An exposed strand edge poses an awkward chemical problem: its backbone needs hydrogen-bond partners in the right register, while the nonpolar surface beside it needs side chains of matching shape. The site considered here, on an NADPH-dependent oxidoreductase from Nocardioides daphniae, presents both to a 68-residue minibinder. All structures and binding effects below are computed, and none has been measured.

Target sequence: MKIGYLVGSLSSISINRATFEAVRKNAPEGVEITEISIADLPLYSQDHDHDFPEVARQLKSAIEAADAVVVATPTFNDSFSGVAKNAIDWASRPWGQHSFNGKPVAVAGSSIAPHGGTPGTTAMAAVLAFGEAKVLETPST

Starting binder: MKKKYEFDVGPAIISIEIDGNILILEFRIKEEGVFDDKEVKKKLEEKLKEAAKIIIDFLIEKKEKLNQ

The binder's third strand, including Leu23 through Ile29, pairs with the target backbone from Val107 to Ala113. Its helix, from Leu48 to Leu66, lies across target residues that include Ile3, Val23, Ala68 and Pro104. Each step makes changes to the template, meaning the best design so far, and is compared with it. The starting binder is the first template.

The Phe27His + Lys62Ile variant is predicted to lose affinity for the target. On the binder strand, Phe27 rests against target Ile15 and Ser110. Histidine keeps Ile15 and hydrogen-bonds to target Thr19, but gives up the backbone pairing at this position. On the helix, Ile62 loses the lysine's contact with target Pro104. The pose shifts and Leu25 also loses a backbone bond, so a polar ring may unsettle the strand, though either change could contribute.

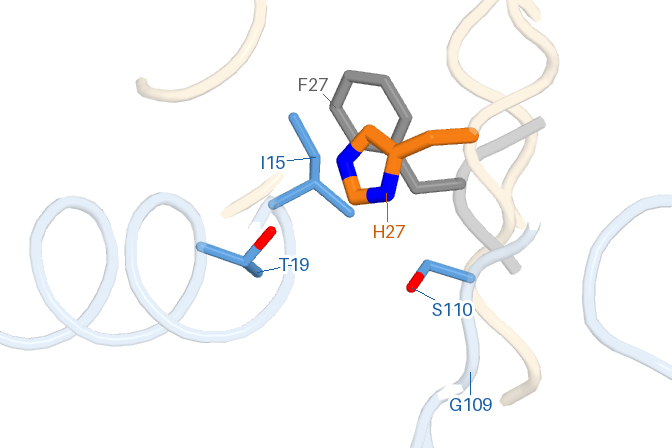
Phe27His near target Ile15, Thr19, Gly109 and Ser110, with the old side chain gray, the new one orange and target residues blue. In every panel, a dashed line is a polar contact in that particular model; only those that persist from model to model count as bonds in the text.

Relative to the template, Ile55Trp + Lys63Met is predicted to bind worse. Both lie on the helix. Ile55 only grazes the target, whereas tryptophan reaches target Val23, Val70 and Ala108. Met63 adds nonpolar contacts with target Ala68 and Leu136 but cannot keep the lysine's salt bridge to target Asp67. The lost charge pair, or crowding by the large ring, may outweigh the added packing.

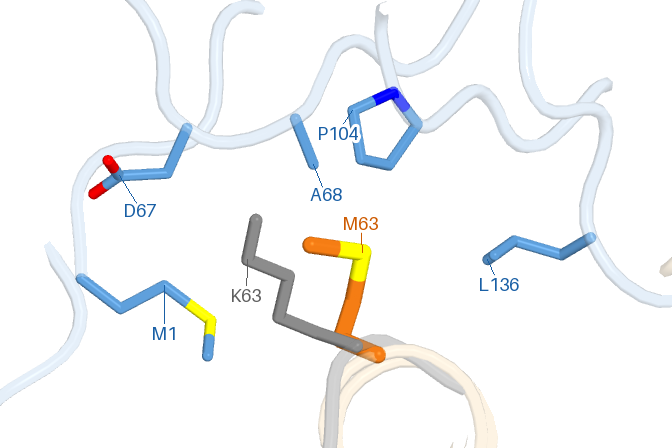
Lys63Met near target Met1, Asp67, Ala68, Pro104 and Leu136, with the old binder laid onto the new pose.

Glu26Tyr + Phe27Lys makes predicted binding much weaker. Glu26 lies against target Thr118 and hydrogen-bonds to target Thr121, and tyrosine does neither. Lys27 retains backbone pairing with target Ser111 but no longer covers target Ile15, which binder Ile29 also leaves. A charged side chain is plausibly a poor cover for that nonpolar patch, although both positions lose contacts here.

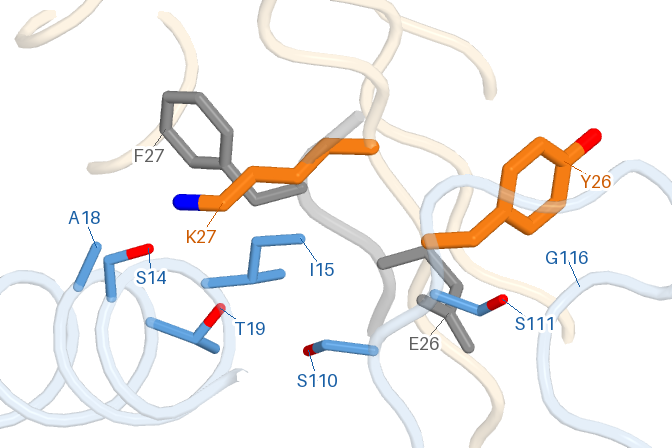
Glu26Tyr + Phe27Lys near target Ile15, Thr19, Ser110, Ser111 and Gly116, with the old binder laid onto the new pose.

The Arg28Phe + Lys63Arg variant is expected to lose affinity. On the strand, Arg28 has little contact with the target, while phenylalanine lies against target Pro114 and His115. Arg63 preserves the salt bridge to target Asp67 and loses only the contact with target Met1. The contacts offer no clear explanation for the decline.

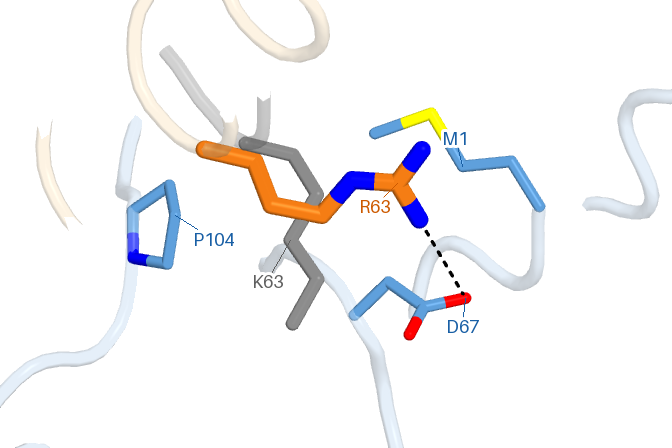
Lys63Arg beside target Met1, Asp67 and Pro104.

Against the template, Leu23Lys + Leu48Phe is predicted to bind far worse. Leu23 sits on target Ala106 and pairs with the backbone of target Val107, and Leu48 on the helix meets target Ala22. The variant yields no reliable bound structure, so its contacts are unknown. Burying a charge at the strand pairing is one possible cost, and forcing a larger ring under the helix is another.

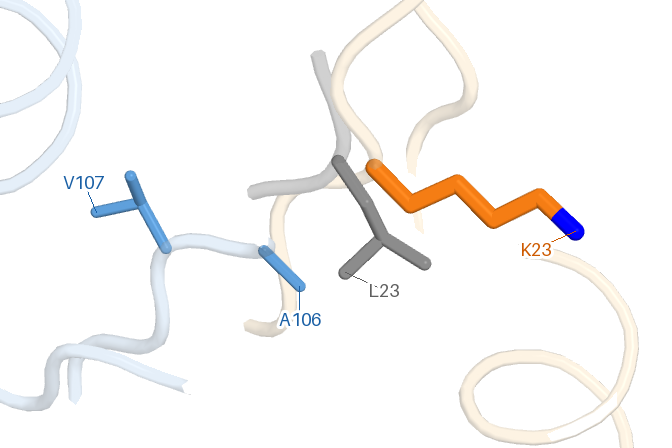
Leu23Lys with target Ala106 and Val107.

Glu45Asp + Leu59Ala makes modelled binding weaker. Glu45 has no lasting target contact, and aspartate forms a salt bridge with target Lys25. Farther along the helix, Leu59 fills a nonpolar hollow lined by target Ile3, Ala68 and Pro104 through Ala106, which alanine can hardly reach. An exposed salt bridge, competing with water, probably cannot repay that lost packing.

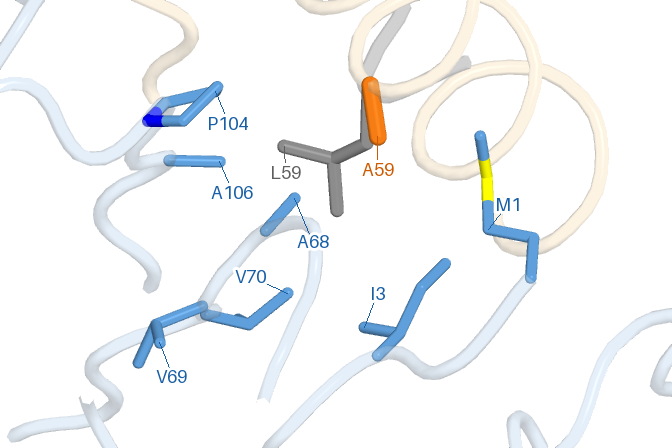
Leu59Ala among target Ile3, Ala68, Val70, Pro104 and Ala106.

The Val9Leu + Ile55Leu variant is predicted to keep roughly the template's affinity. Binder position 9 lies in a loop and stays clear of the target with either residue. Leu55 branches farther from the backbone than isoleucine and settles against target Val23 and Val70. The fit looks closer but brings no evident gain in this pair, and the template stays.

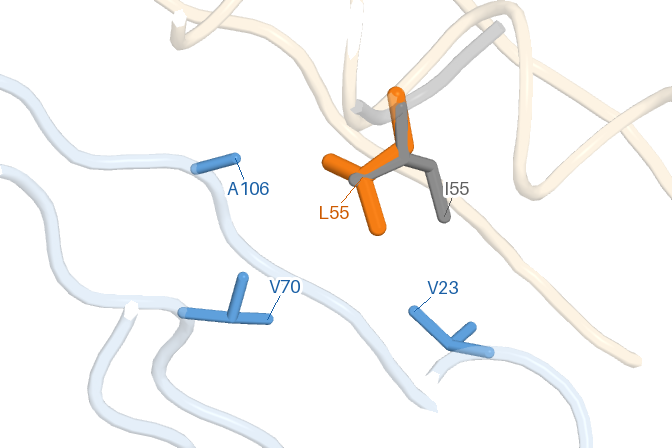
Ile55Leu beside target Val23, Val70 and Ala106.

Relative to the template, Arg28Asp + Ile55Leu is expected to bind better. Leu55 again meets target Val23 and Val70. Where the long Arg28 only brushes the target loop, the short aspartate hydrogen-bonds to target Ser111. Since Leu55 brought no clear gain alongside Leu9, Asp28 is the likelier source of the improvement, although it is not tested alone. Both changes enter the template.

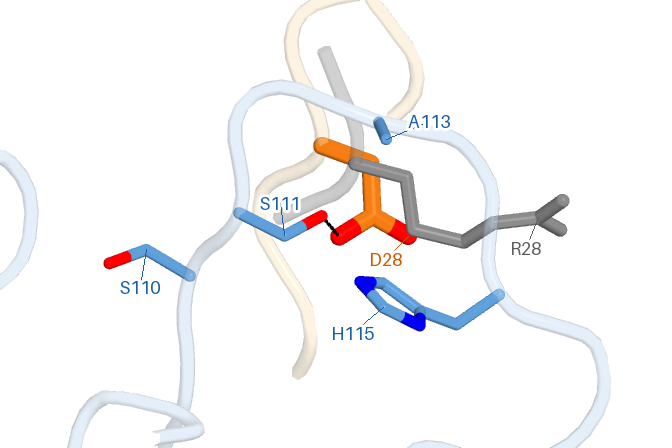
Arg28Asp near target Ser110, Ser111, Ala113 and His115.

Ile22Leu + Lys30Phe makes computed binding stronger. At the start of the binder strand, leucine rests on target Ala125, which isoleucine only skims. In the loop after the strand, Lys30 makes no steady contact, whereas phenylalanine covers target Ala113 and Pro114, a natural surface for an aromatic ring. Asp28 also gains bonds to the backbone of target Ser111 and His115. Nonpolar packing at both ends may secure the strand, and both changes are carried forward.

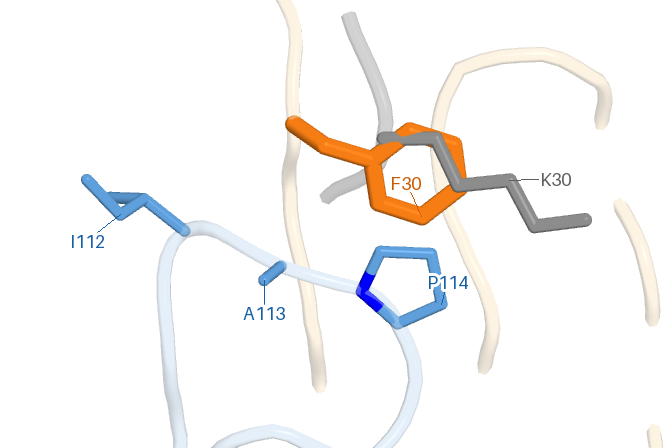
Lys30Phe near target Ile112, Ala113 and Pro114.

The Asn21Phe + Lys49Tyr variant is expected to lose a great deal of affinity. Binder position 21, in a loop, grazes target Val105 before and after, and position 49 on the helix keeps its contact with target Asn26. The contacts do not explain the loss. Asparagine often suits tight turns, so strain within the binder is conceivable.

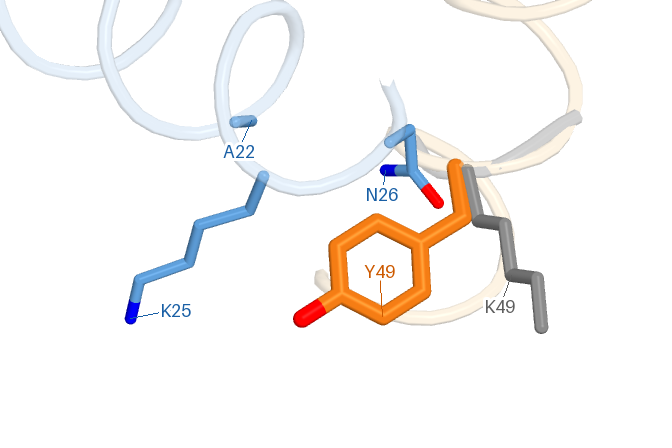
Lys49Tyr near target Ala22, Lys25 and Asn26.

Compared with the template, Glu26Gln + Ala52Ser is predicted to bind about the same. Glu26 now hydrogen-bonds to the side chain and backbone of target Thr118. Glutamine bonds instead to target Thr121 and the backbone of target Gly109. On the helix, Ser52 touches target Val23 as alanine does. A neutral amide appears able to stand in for the carboxylate, but neither change is kept.

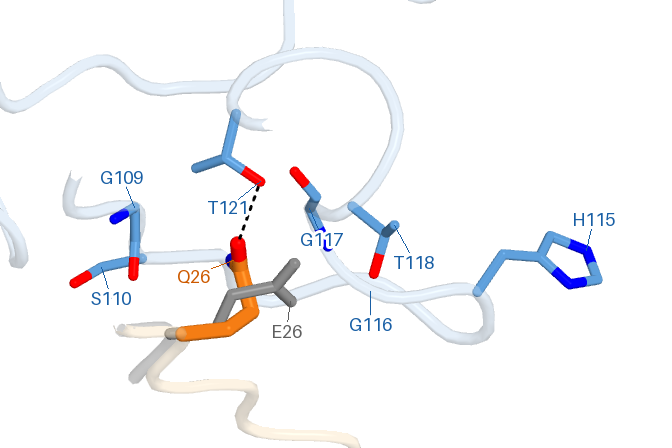
Glu26Gln among target Gly109, Gly117, Thr118 and Thr121.

Glu26Gln + Ile29Val makes predicted binding essentially no different. Gln26 again trades target Thr118 for Thr121, this time also bonding to the backbone of target Gly117. At the end of the strand, the smaller Val29 preserves both the contact with target Ile15 and the pairing with target Ser111. This second result with glutamine suggests that position 26 does not need a charge. The template is unchanged.

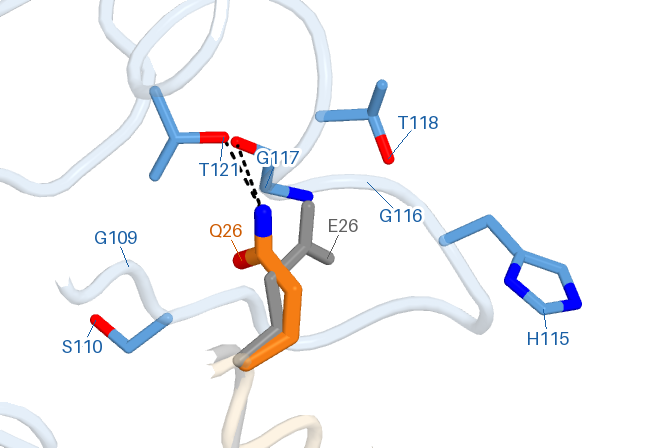
Glu26Gln near target Gly109, Gly117, Thr118 and Thr121.

The Leu25His + Leu59Ile variant is predicted to lose much of the template's affinity. Leu25, in the middle of the strand, pairs with target Val107 and Gly109. Histidine touches target Ala108 but drops the Val107 bond. Ile59 keeps target Ile3 and gains Ala106, while losing target Ala68 and Val105. A polar ring in the interior and altered branching in the hollow are both plausible costs.

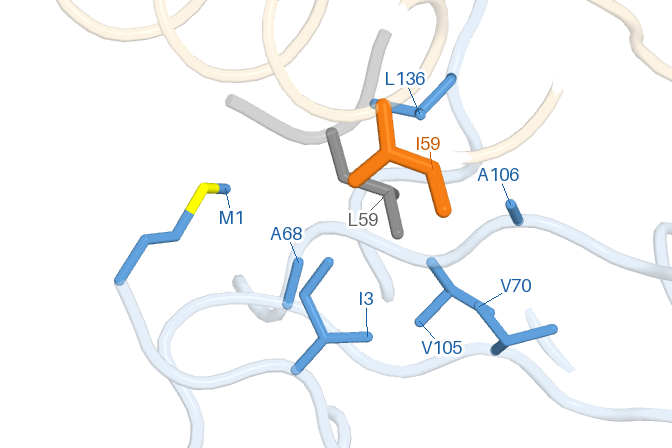
Leu59Ile among target Ile3, Ala68, Val105 and Ala106.

Relative to the template, Ile13Met + Asp28His is expected to bind about equally well. Position 13, on the binder's second strand, goes from marginal contact to none that lasts. His28 gives up the aspartate's bonds to target Ser111 and His115, lying instead against target Gly116 and Gly117 and bonding to the Gly117 backbone. This loop seems to accept more than one polar arrangement. The template keeps Ile13 and Asp28.

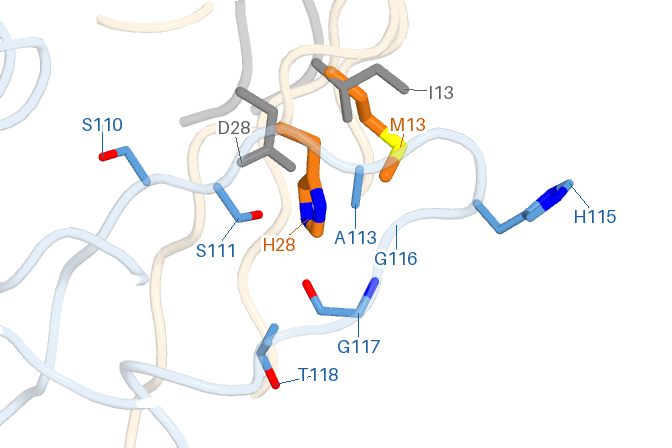
Ile13Met + Asp28His near target Ser111, Ala113, His115, Gly116 and Gly117.

Leu25His + Glu26Tyr makes modelled binding much weaker. His25 retains the leucine's backbone pairing this time and again touches target Ala108. Tyr26 hydrogen-bonds to target Thr118 and Thr121, though it loses the glutamate's bond to the Thr118 backbone, and binder Leu55 leaves target Val23. The contacts look too well preserved to explain so large a drop. Each change has appeared in an earlier poor pair, so both remain suspect.

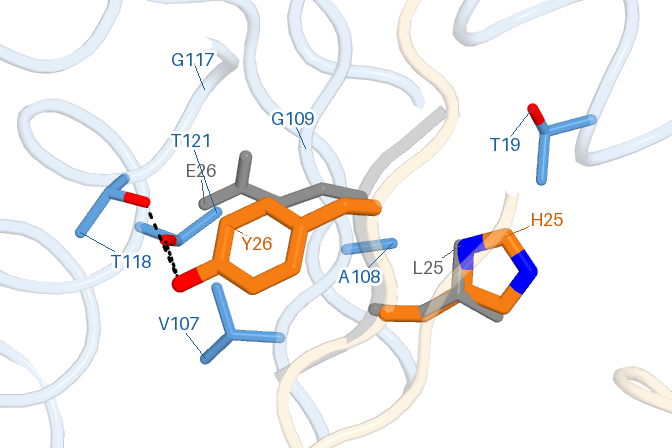
Leu25His + Glu26Tyr near target Val107, Ala108, Gly109, Thr118 and Thr121.

The Glu6Pro + Ile56Val variant is expected to lose affinity sharply. On the helix, Ile56 nestles among target Ile3, Val23, Ala27, Pro28, Val31 and Ile33. Valine, one carbon smaller, holds only Pro28 and Val31 of that set. Pro6 loses a faint contact with target His115 and removes a backbone hydrogen-bond donor from the binder's first strand. An underfilled pocket, a disturbed fold or both may be responsible.

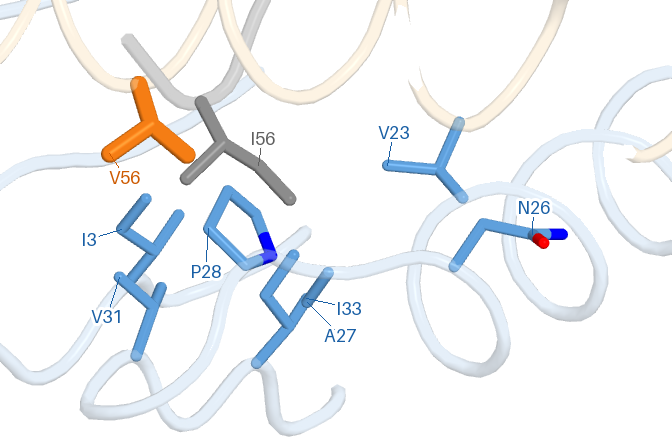
Ile56Val among target Ile3, Val23, Ala27, Pro28, Val31 and Ile33.

Against the template, Glu17Asp + Glu31Lys is predicted to bind better. Position 17 lies on the binder's second strand and position 31 in the loop beyond the third. Neither has a steady target contact before or after, so the contacts do not account for the gain. An effect on the binder's fold or overall charge is possible. Both changes join the template.

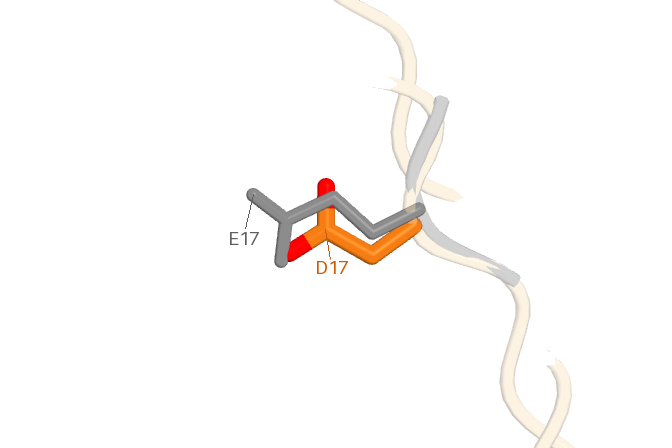
Glu17Asp, with no target residue close enough to be drawn.

Glu26Met + Leu55Ile makes computed binding far weaker. Methionine stays against target Gly109 and Gly117 but makes none of the glutamate's hydrogen bonds to target Gly117 and Thr118. Ile55 withdraws from target Val23 and only grazes Val70. Because the earlier exchange of isoleucine and leucine here made little apparent difference, losing the polar group at position 26 is the likelier main cause.

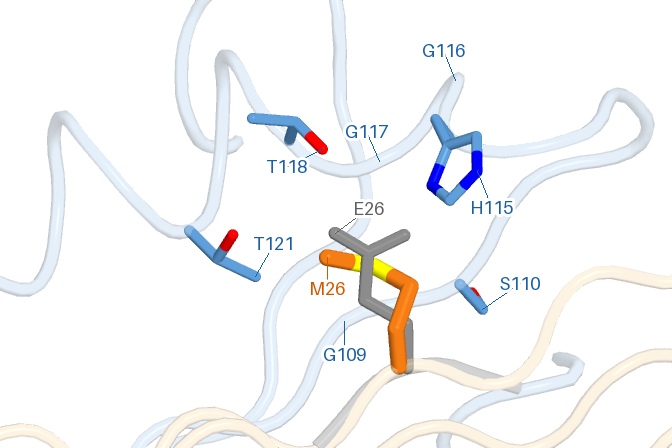
Glu26Met among target Gly109, Gly117, Thr118 and Thr121.

The best design overall carries Glu17Asp + Ile22Leu + Arg28Asp + Lys30Phe + Glu31Lys + Ile55Leu. It is predicted to bind far better than the starting binder, and its interface is modelled with confidence.

Final binder: MKKKYEFDVGPAIISIDIDGNLLILEFDIFKEGVFDDKEVKKKLEEKLKEAAKILIDFLIEKKEKLNQ

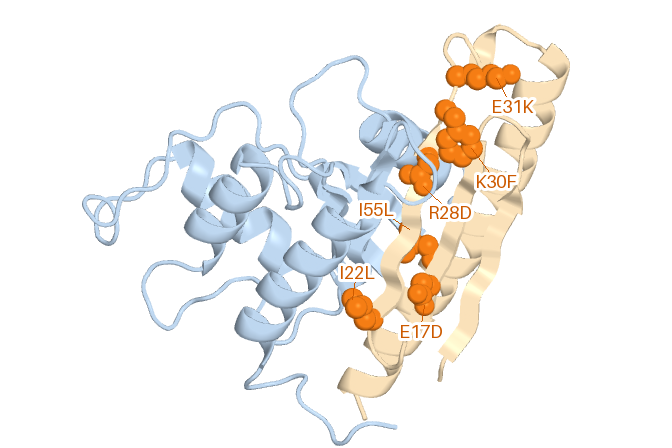
The final complex, with the target pale blue, the binder pale orange and the side chains that differ from the start as orange spheres.

Because changes come in pairs, preferences at single positions remain inferences. The predictions favor a binder strand paired with target Val107, Gly109 and Ser111, carrying nonpolar Leu23, Leu25 and Phe27, with isoleucine or valine at 29 to help cover target Ile15. Toward the target's loop and the helix that follows it, they favor compact polar groups: glutamate or glutamine at 26, and aspartate or histidine at 28. Leu22 on target Ala125 and Phe30 on target Pro114 together extend the packing.

On the binder helix, the predictions favor closely fitted aliphatic side chains, especially Ile56 and Leu59 around target Ile3, with Leu55 against target Val23 and Val70 and Lys63 paired with target Asp67. Asp17 and Lys31 are favored as a pair, for reasons the interface does not reveal. The changes to avoid, on this evidence, are polar or charged residues at binder positions 23, 25 and 27, methionine or tyrosine at 26, smaller or reshaped side chains at 56 and 59, and proline at 6. Added aromatic bulk at 21, 48, 49 or 55, like phenylalanine at 28, also appears only in variants predicted to bind worse.